MarR family transcriptional regulator, from Actinomycetes (the sequence may be one domain of it).

Target sequence: MQQAETPPHPAPAAAPAPAPRHPDDTLVVGLIPLLEPYFRAGAVRDLMPAVLRDAMETHGLTARHGAVLPQLLAAGPLSVGEIARRLHVSLPTASELVGGLHRAGVVDRAEDPANRRRVLVSLAEAYRAPLEAFMVRRGGPLLRALDTLGPAERAGFVAGLTAWVHEVQSG

Starting binder, an 83-residue minibinder: SKKKLSREEFEDAVYEINKQFKFQFEDAVDEHNEDIERAEDAGELTRETERKLIFKFFILAKGALLEYIMEMSDAIDRYYYGQ

Backbone model:
């Protein structure tokens, strides 16, 4: 009987860690899991405001319709062409999204006073405050943390976060 | 009872969802960097103005992420569990 039986292992032990990087790099990597509660509550089950969800369900609106709303909150009023560019969709698609939102009473359309051939889209007033509260929910800790930083530190934070998102999207 | 996606339809959806997130998020970052640079050049970069610019960025970035999560979840559901 010559079989030396080693049972199949669970996943092999991780390869030896590379040599330590700068201590700040190690600290950053160790901090990421501590942010999980912040992002988890904002995930799939963190529902939009009930008044908005009810309107979207009643009128058959989709996540793509919903994607228009943060643009209007942050940078509105916007033309349909500006919405198309910001969402990276065709002009006909943006027009259809705006049309659905308008029929649902979620957005208003009005002629641009400075250019009567241009239509501006804005959040209907009843939805602004609820949407703003929803969008900034859990933003308080981040904004308070940023308030402790000087301008160069804030610029560095943005640059670092941008680089990280780029690496995630490249993988 | 969502309509099932074929493999090709799923791959196309994933490609489009990733592309739209990439553009929206990168546009938000670029806009923020431009707003900061503009404020610095004008000598108007204060704690309050910087906070307002970061708030705008947060709105745009969270919006892009929420859309990504919802659309990707829908595509996954339709490909694996659609009817």

Nothing here has been made or tested in a lab: the structures are computed, and so is every statement about binding.

## Candidate 1: K19Q, Q20H, L66Y

Affinity class for K19Q, Q20H and L66Y together: predicted to be compromised. The starting design remains the parent sequence. In the parent, K19 on the binder's helix 1 has no lasting contact with the target, and its neighbor Q20 only grazes the target's L87 and H88. L66, on helix 2, does more, sitting against the target's F134 and M135. The model finds no reliable pose for the candidate, so its new contacts can't be read. A likely problem is L66Y, which brings a larger ring and a polar hydroxyl to a greasy contact.

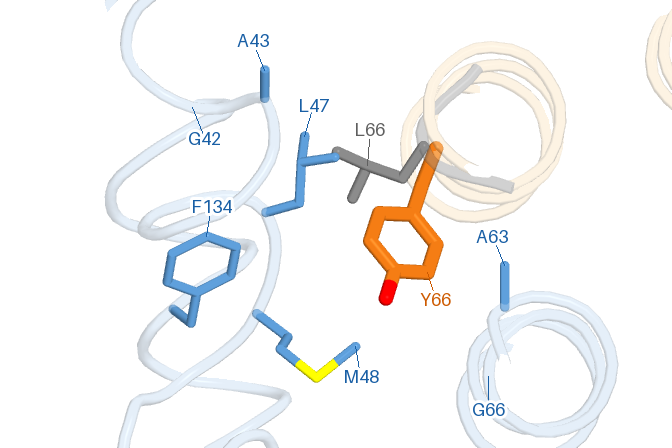
Close-up of L66Y, with the old side chain in gray, the new one in orange and target residues including M48, A63 and F134 in blue. The close-ups each come from a single predicted structure, whose polar contacts are dashed; the text counts only contacts that most of the models share.

## Candidate 2: F23L, Q24K, E67A

Here is the call for F23L, Q24K and E67A: predicted binding is down, and the parent sequence stays as it was. On helix 1, F23 rests on the target's H88 and Q24 on the target's L87. On helix 2, the binder's E67 lies against the target's A67. No trustworthy pose comes out for the candidate. All three changes touch contact positions, and two of them shorten the side chain, so lost contact area is a plausible cause. The three can't be separated.

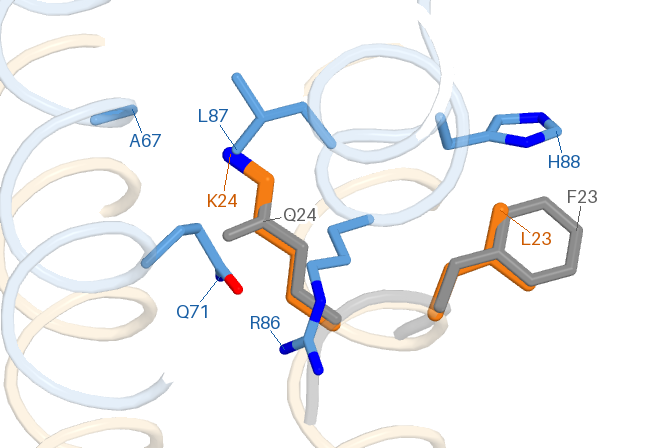
Close-up of Q24K and F23L, laid onto the earlier design's pose, with the target's A67, Q71, R86, L87 and H88.

## Candidate 3: F21L, I59G

Per the model, binding after F21L and I59G, relative to the parent sequence, moves downward. Neither change is kept. F21, on helix 1, touches the target's Q169. I59, in the middle of helix 2, fills a spot between the target's P70, L73 and M135. The candidate's pose is too uncertain to interpret. Glycine has no side chain to fill that apolar spot, which probably makes I59G the costlier change, though F21L comes along with it.

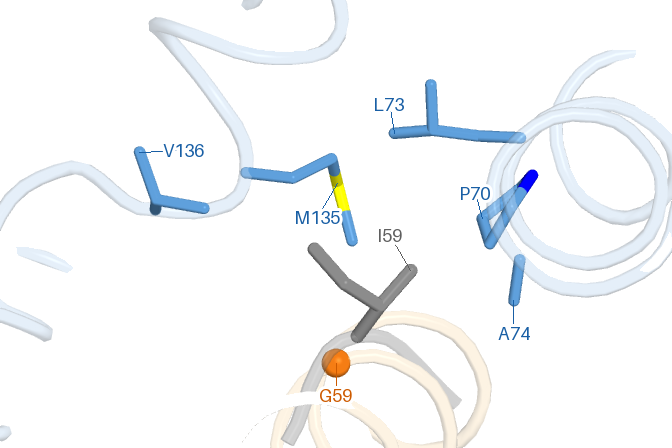
Close-up of I59G, laid onto the earlier design's pose, with the target's P70, L73, A74, M135 and V136.

## Candidate 4: E31W, L66H

With E31W and L66H, the overall complex is predicted to be more loosely bound, and the parent sequence is unchanged. E31, on helix 1, forms a salt bridge with the target's R86, while L66 on helix 2 sits against F134 and M135 of the target. The model offers no dependable placement for W31 or H66. Tryptophan carries no charge to pair with R86, so the loss of that salt bridge is a reasonable suspect, alongside the more polar H66.

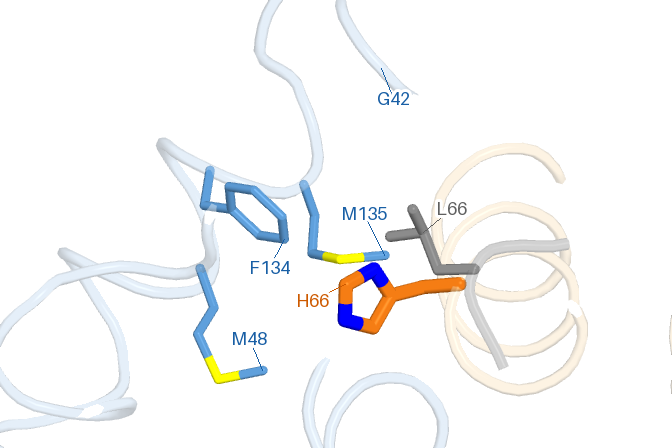
Close-up of L66H, laid onto the earlier design's pose, with the target's G42, M48, F134 and M135.

## Candidate 5: K22H, F25E, L66H

For the K22H, F25E and L66H variant, the predicted binding affinity declines, so the parent sequence carries on. K22, on helix 1, has no stable target contact to lose. F25, also on helix 1, lies against the target's V165, and L66 again covers F134 and M135. The candidate has no well-defined pose. F25E puts a negative charge where an aromatic ring met valine, and L66H adds polarity at a second apolar contact; both plausibly hurt.

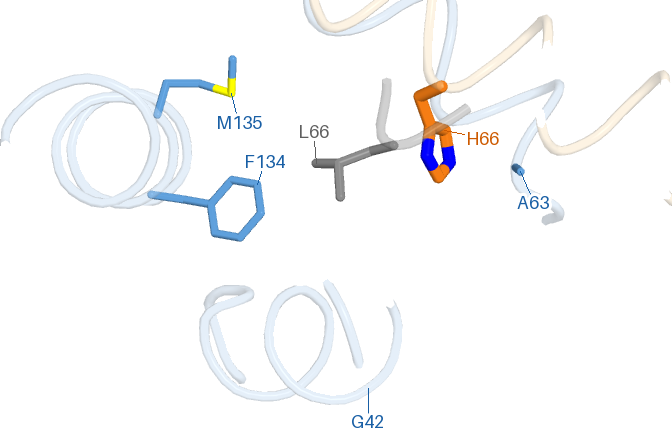
Close-up of L66H, with the target's G42, A63, F134 and M135.

## Candidate 6: F21L, R47Q, F58M

Once F21L, R47Q and F58M are in the sequence, affinity is expected to be lower, and none of them is carried forward. F21 touches the target's Q169 from helix 1. R47, near the start of helix 2, uses its side chain to hydrogen-bond to the backbone of the target's D147, though it also sits close to the like-charged R154. F58 covers the target's G139. The new pose can't be trusted. R47Q removes a positive charge beside an aspartate, one possible reason among three changes.

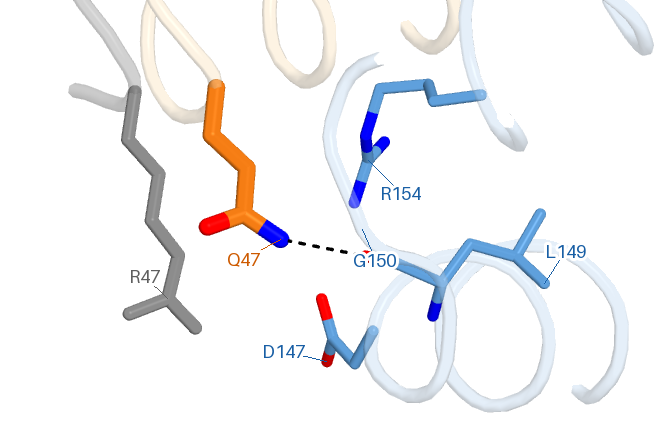
Close-up of R47Q, with the target's D147, L149, G150 and R154.

## Candidate 7: Q24N, V29P

Affinity class for Q24N and V29P: compromised, by prediction. The parent sequence stays in place. Both positions are on helix 1, where Q24 lies on the target's L87 and V29 on the target's T162. The model doesn't settle on a clear pose. Proline inside a helix usually disrupts it, so V29P may disturb the whole helix as well as its own contact. Q24N, which only shortens the side chain, looks milder, but it isn't tried alone.

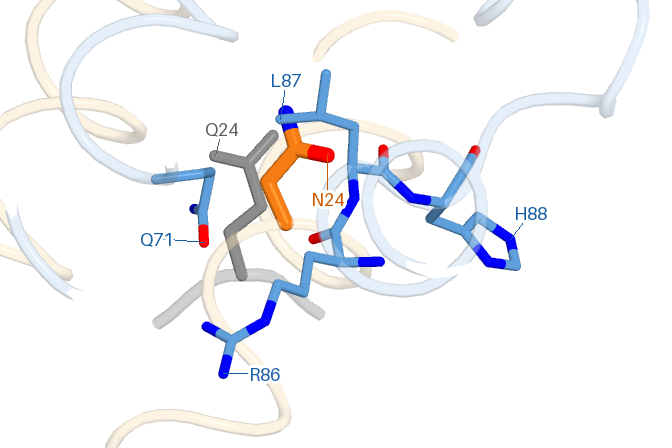
Close-up of Q24N, laid onto the earlier design's pose, with the target's Q71, R86, L87 and H88.

## Candidate 8: R47K, L60K

Here is the call for R47K and L60K: binding is down, according to the prediction, and the parent sequence is retained. R47 is the helix 2 residue at the target's D147. L60, further along the same helix, packs against the target's Q71 and A74. Again no firm pose emerges. R47K keeps the positive charge, whereas L60K places a new charge next to alanine, so L60K is the likelier source of trouble.

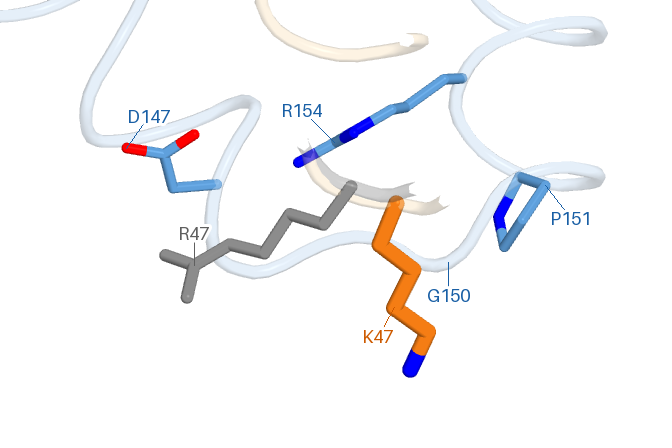
Close-up of R47K, laid onto the earlier design's pose, with the target's D147, G150, P151 and R154.

## Candidate 9: Q20S, L60Q, E67M

Per the model, binding after Q20S, L60Q and E67M, relative to the parent sequence, moves neither up nor down. With no gain, the parent sequence is kept. This time the pose is readable, and it shifts. S20 loses the slight touch Q20 had on L87 and H88. Q60 still meets the target's A74 but gives up Q71. M67 keeps the target's A67 and adds R64. Elsewhere, the unchanged R47 lets go of D147. The added reach of M67 may offset the losses, though the contacts can't prove it.

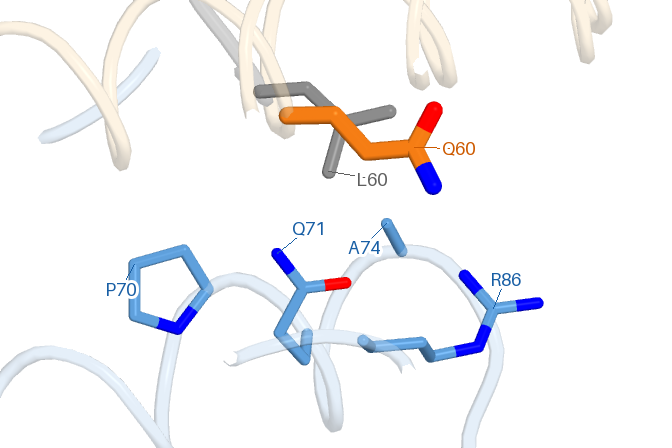
Close-up of L60Q, with the target's P70, Q71, A74 and R86.

## Candidate 10: F23N, L65W

With F23N and L65W, the overall complex seems more tightly bound, as predicted. Both changes are carried forward into a new parent sequence. On helix 1, N23 still rests on the target's H88, as F23 did. On helix 2, neither L65 nor W65 makes a lasting contact with the target, and the neighboring L66 even loses its touch on F134. The listed contacts therefore don't explain the gain, and it can't be assigned to either change.

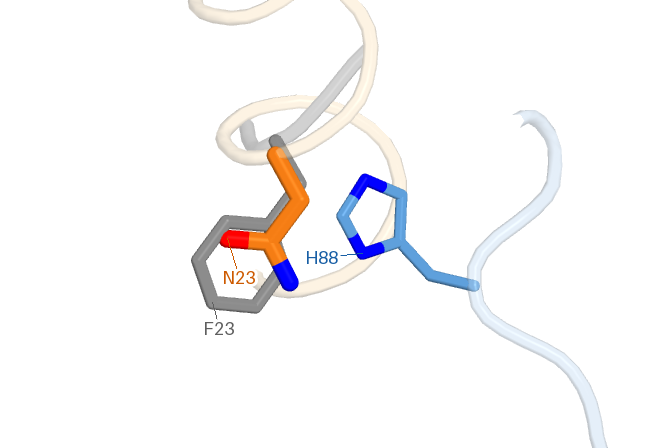
Close-up of F23N, with the target's H88.

## Candidate 11: D27Q, R47V, K56W

For the D27Q, R47V and K56W variant, the predicted binding affinity declines sharply, and the parent sequence stands. In that parent, D27 on helix 1 hydrogen-bonds to the target's H88, and R47 now forms a salt bridge with D147 as well as a hydrogen bond to its backbone. K56, on helix 2, hardly meets A74. The candidate's pose is unresolved. Valine can neither pair with D147 nor hydrogen-bond through its side chain, so R47V is a probable contributor, with D27Q and K56W not ruled out.

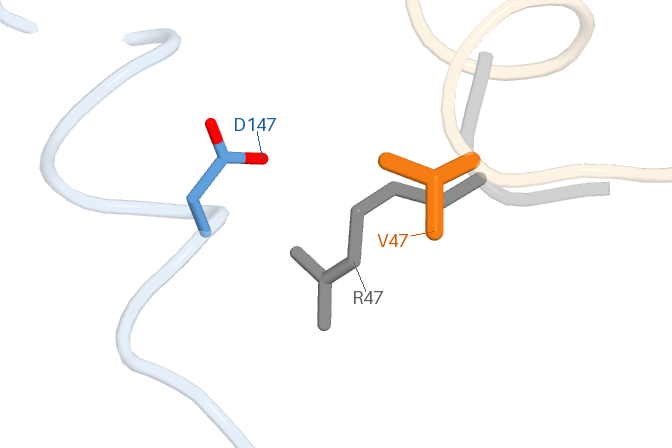
Close-up of R47V, laid onto the earlier design's pose, with the target's D147.

## Candidate 12: F21M, E31R, E67K

Once F21M, E31R and E67K are in the sequence, affinity is expected to be much lower. The parent sequence doesn't change. F21 has no stable contact in this parent, so it has little to lose. E31 holds its salt bridge with the target's R86, and the binder's E67 lies on the target's A67. No convincing pose is found. E31R sets a positive charge against the positive R86, and that repulsion is the simplest explanation.

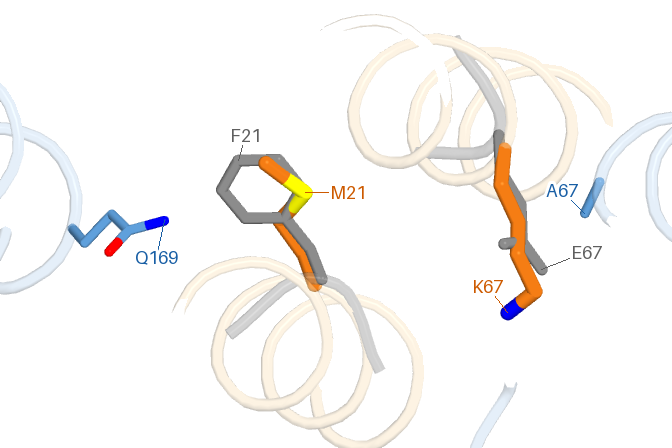
Close-up of E67K and F21M, laid onto the earlier design's pose, with the target's A67 and Q169.

## Candidate 13: E31A, F55Y

Affinity class for E31A and F55Y: strongly compromised in the prediction, leaving the parent sequence as it is. E31 is the helix 1 partner of the target's R86, and F55, on helix 2, sits against the target's V136. The new pose is not reliable enough to show what replaces these contacts. Alanine has no charge for R86, which probably costs the salt bridge. F55Y also brings a hydroxyl toward an apolar valine, so the blame may be shared.

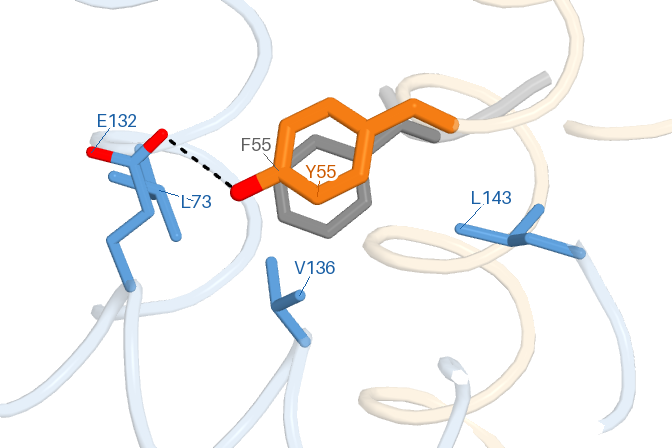
Close-up of F55Y, with the target's L73, E132, V136 and L143.

## Candidate 14: K62D, G63S, E67L

Here is the call for K62D, G63S and E67L: predicted binding is up, and by a large margin. All three join the parent sequence. On helix 2, K62 sits near the like-charged R138 of the target. D62 instead forms a salt bridge with R138 and a hydrogen bond to Y38. S63 settles on P70, and L67 covers A63, R64 and A67, where E67 met only A67. On helix 1, the side chains of Q20 and Q24 now hydrogen-bond to the backbone of L87. Replacing repulsion with attraction at R138 likely helps, but the three changes aren't separated.

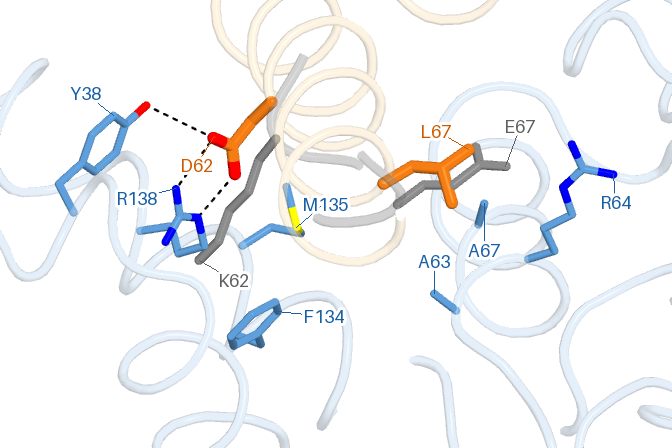
Close-up of K62D and E67L, with target residues including Y38, R64, A67 and R138.

## Candidate 15: N23T, L67V

Per the model, binding after N23T and L67V, relative to the parent sequence, moves downward, so N23 and L67 stay. T23 keeps the contact with the target's H88. V67 holds on to the target's A67 but loses A63 and R64. Nearby, the unchanged E71 drops its salt bridge with R64, and Q24 trades the backbone of L87 for that of R86. Valine is shorter than leucine, which probably explains the reduced coverage at position 67.

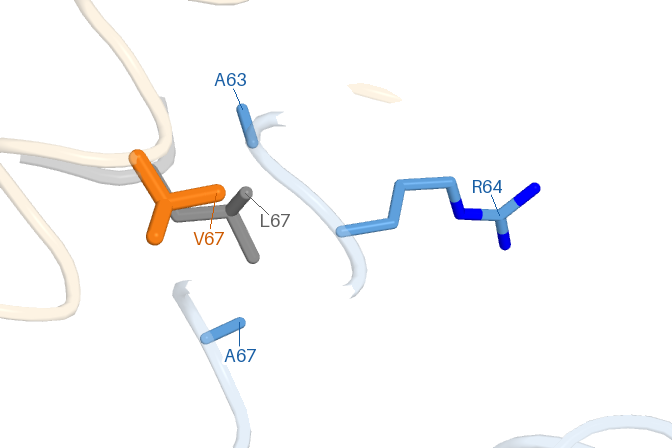
Close-up of L67V, with the target's A63, R64 and A67.

## Candidate 16: F58E, S63I

With F58E and S63I, the overall complex is predicted to be much more loosely bound, and neither change enters the parent sequence. Both are on helix 2. F58 covers M135, R138 and G139 of the target, and S63 rests on P70. The candidate yields no pose worth reading. F58E gives up a large aromatic surface for a charged group, a likely loss against M135. The part played by the bulkier I63 is unknown.

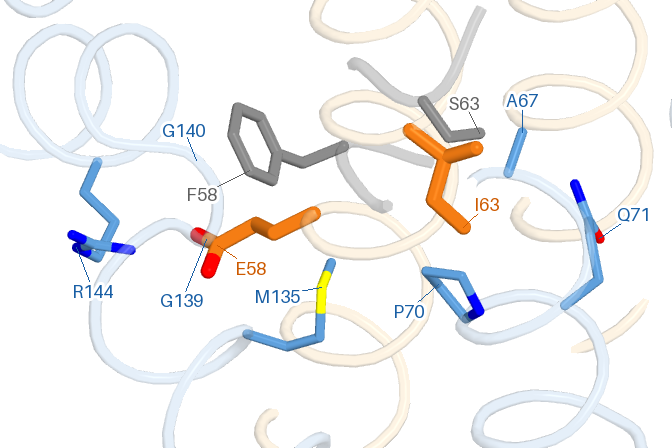
Close-up of F58E and S63I, with target residues including P70, M135, G139 and R144.

## Candidate 17: Q24F, K56M, E71D

For the Q24F, K56M and E71D variant, the predicted binding affinity declines, and the parent sequence is kept. F24 packs against L87 and H88 but no longer hydrogen-bonds to the backbone of L87. M56 grazes A74 just as K56 did. At the far end of helix 2, D71 loses the salt bridge that E71 makes with R64. Two polar contacts vanish, and phenylalanine's side chain can't replace the first, which may outweigh its extra packing.

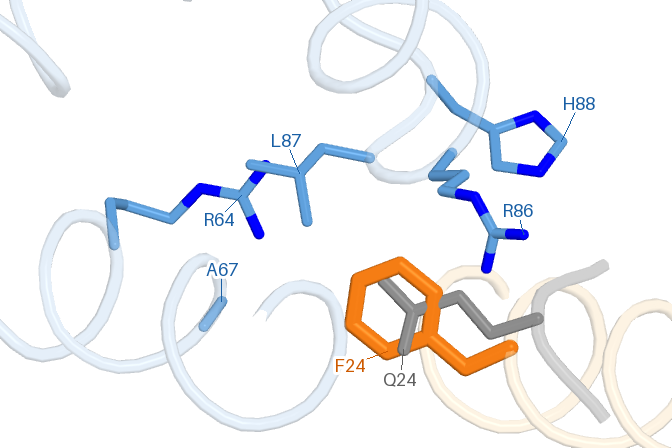
Close-up of Q24F, with the target's R64, A67, R86, L87 and H88.

## Candidate 18: W65F, I76H

Once W65F and I76H are in the sequence, affinity is expected to be higher. Both changes are carried forward. In this parent, W65 on helix 2 packs on the target's F39; F65 keeps that contact and adds Y38. Position 76, near the end of the binder, has no stable target contact before or after. The better aromatic contact at 65 is the likelier source of the gain, though I76H is never tested apart from it.

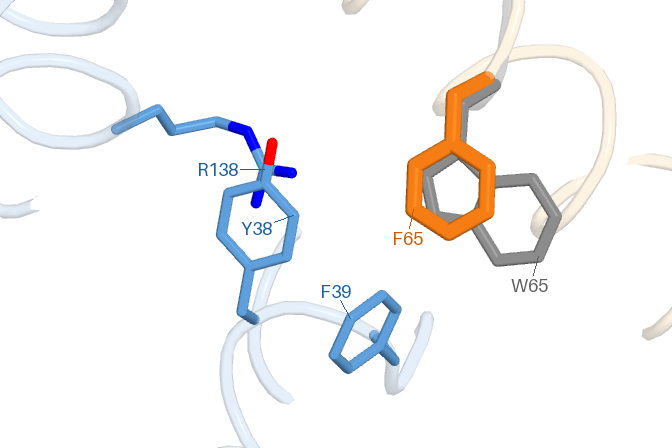
Close-up of W65F, with the target's Y38, F39 and R138.

The overall best is this last parent sequence, which combines F23N, K62D, G63S, L65F, E67L and I76H and is predicted to bind far better than the starting design.

Final binder: SKKKLSREEFEDAVYEINKQFKNQFEDAVDEHNEDIERAEDAGELTRETERKLIFKFFILADSAFLLYIMEMSDAHDRYYYGQ

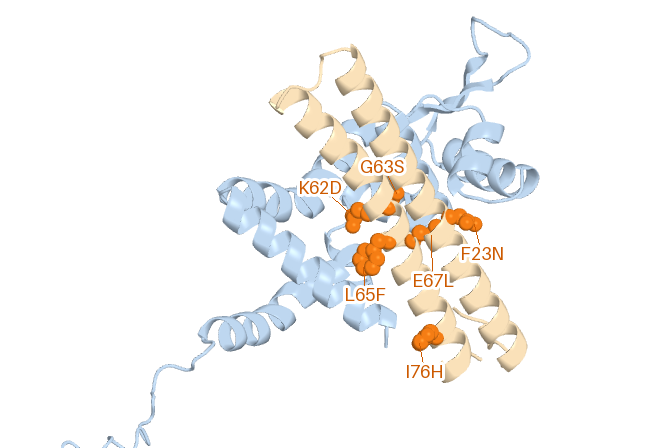
The whole final complex, with the target in pale blue, the binder in pale orange and the changed side chains as orange spheres.

## What this target wants from a binder

The predictions favor a greasy face on helix 2. F55, F58, I59, L60 and L66 cover target residues such as P70, L73, A74, F134 and M135. Polar, charged or missing side chains there mostly accompany losses, though L60Q is tolerated in one combination. At 67, leucine has the best support: valine covers less, and lysine appears in a much weaker candidate. An aromatic residue at 65 suits Y38 and F39.

Charge should answer charge. The predictions favor an acid at 31 for R86, at 62 for R138 and at 71 for R64. Every replacement of E31 comes with a loss, always alongside other changes. R47 is less clear, because one candidate loses its contact with D147 and still holds level; in the final design, R51 pairs with D147.

On helix 1, Q20 and Q24 suit the backbone of L87, while N23 and D27 suit H88. Lysine, asparagine and phenylalanine at 24 all go with weaker predictions. Things to avoid are proline within the helix, glycine at 59, and positive charge facing R86 or R138. Because most changes are tried in groups, these remain preferences rather than rules.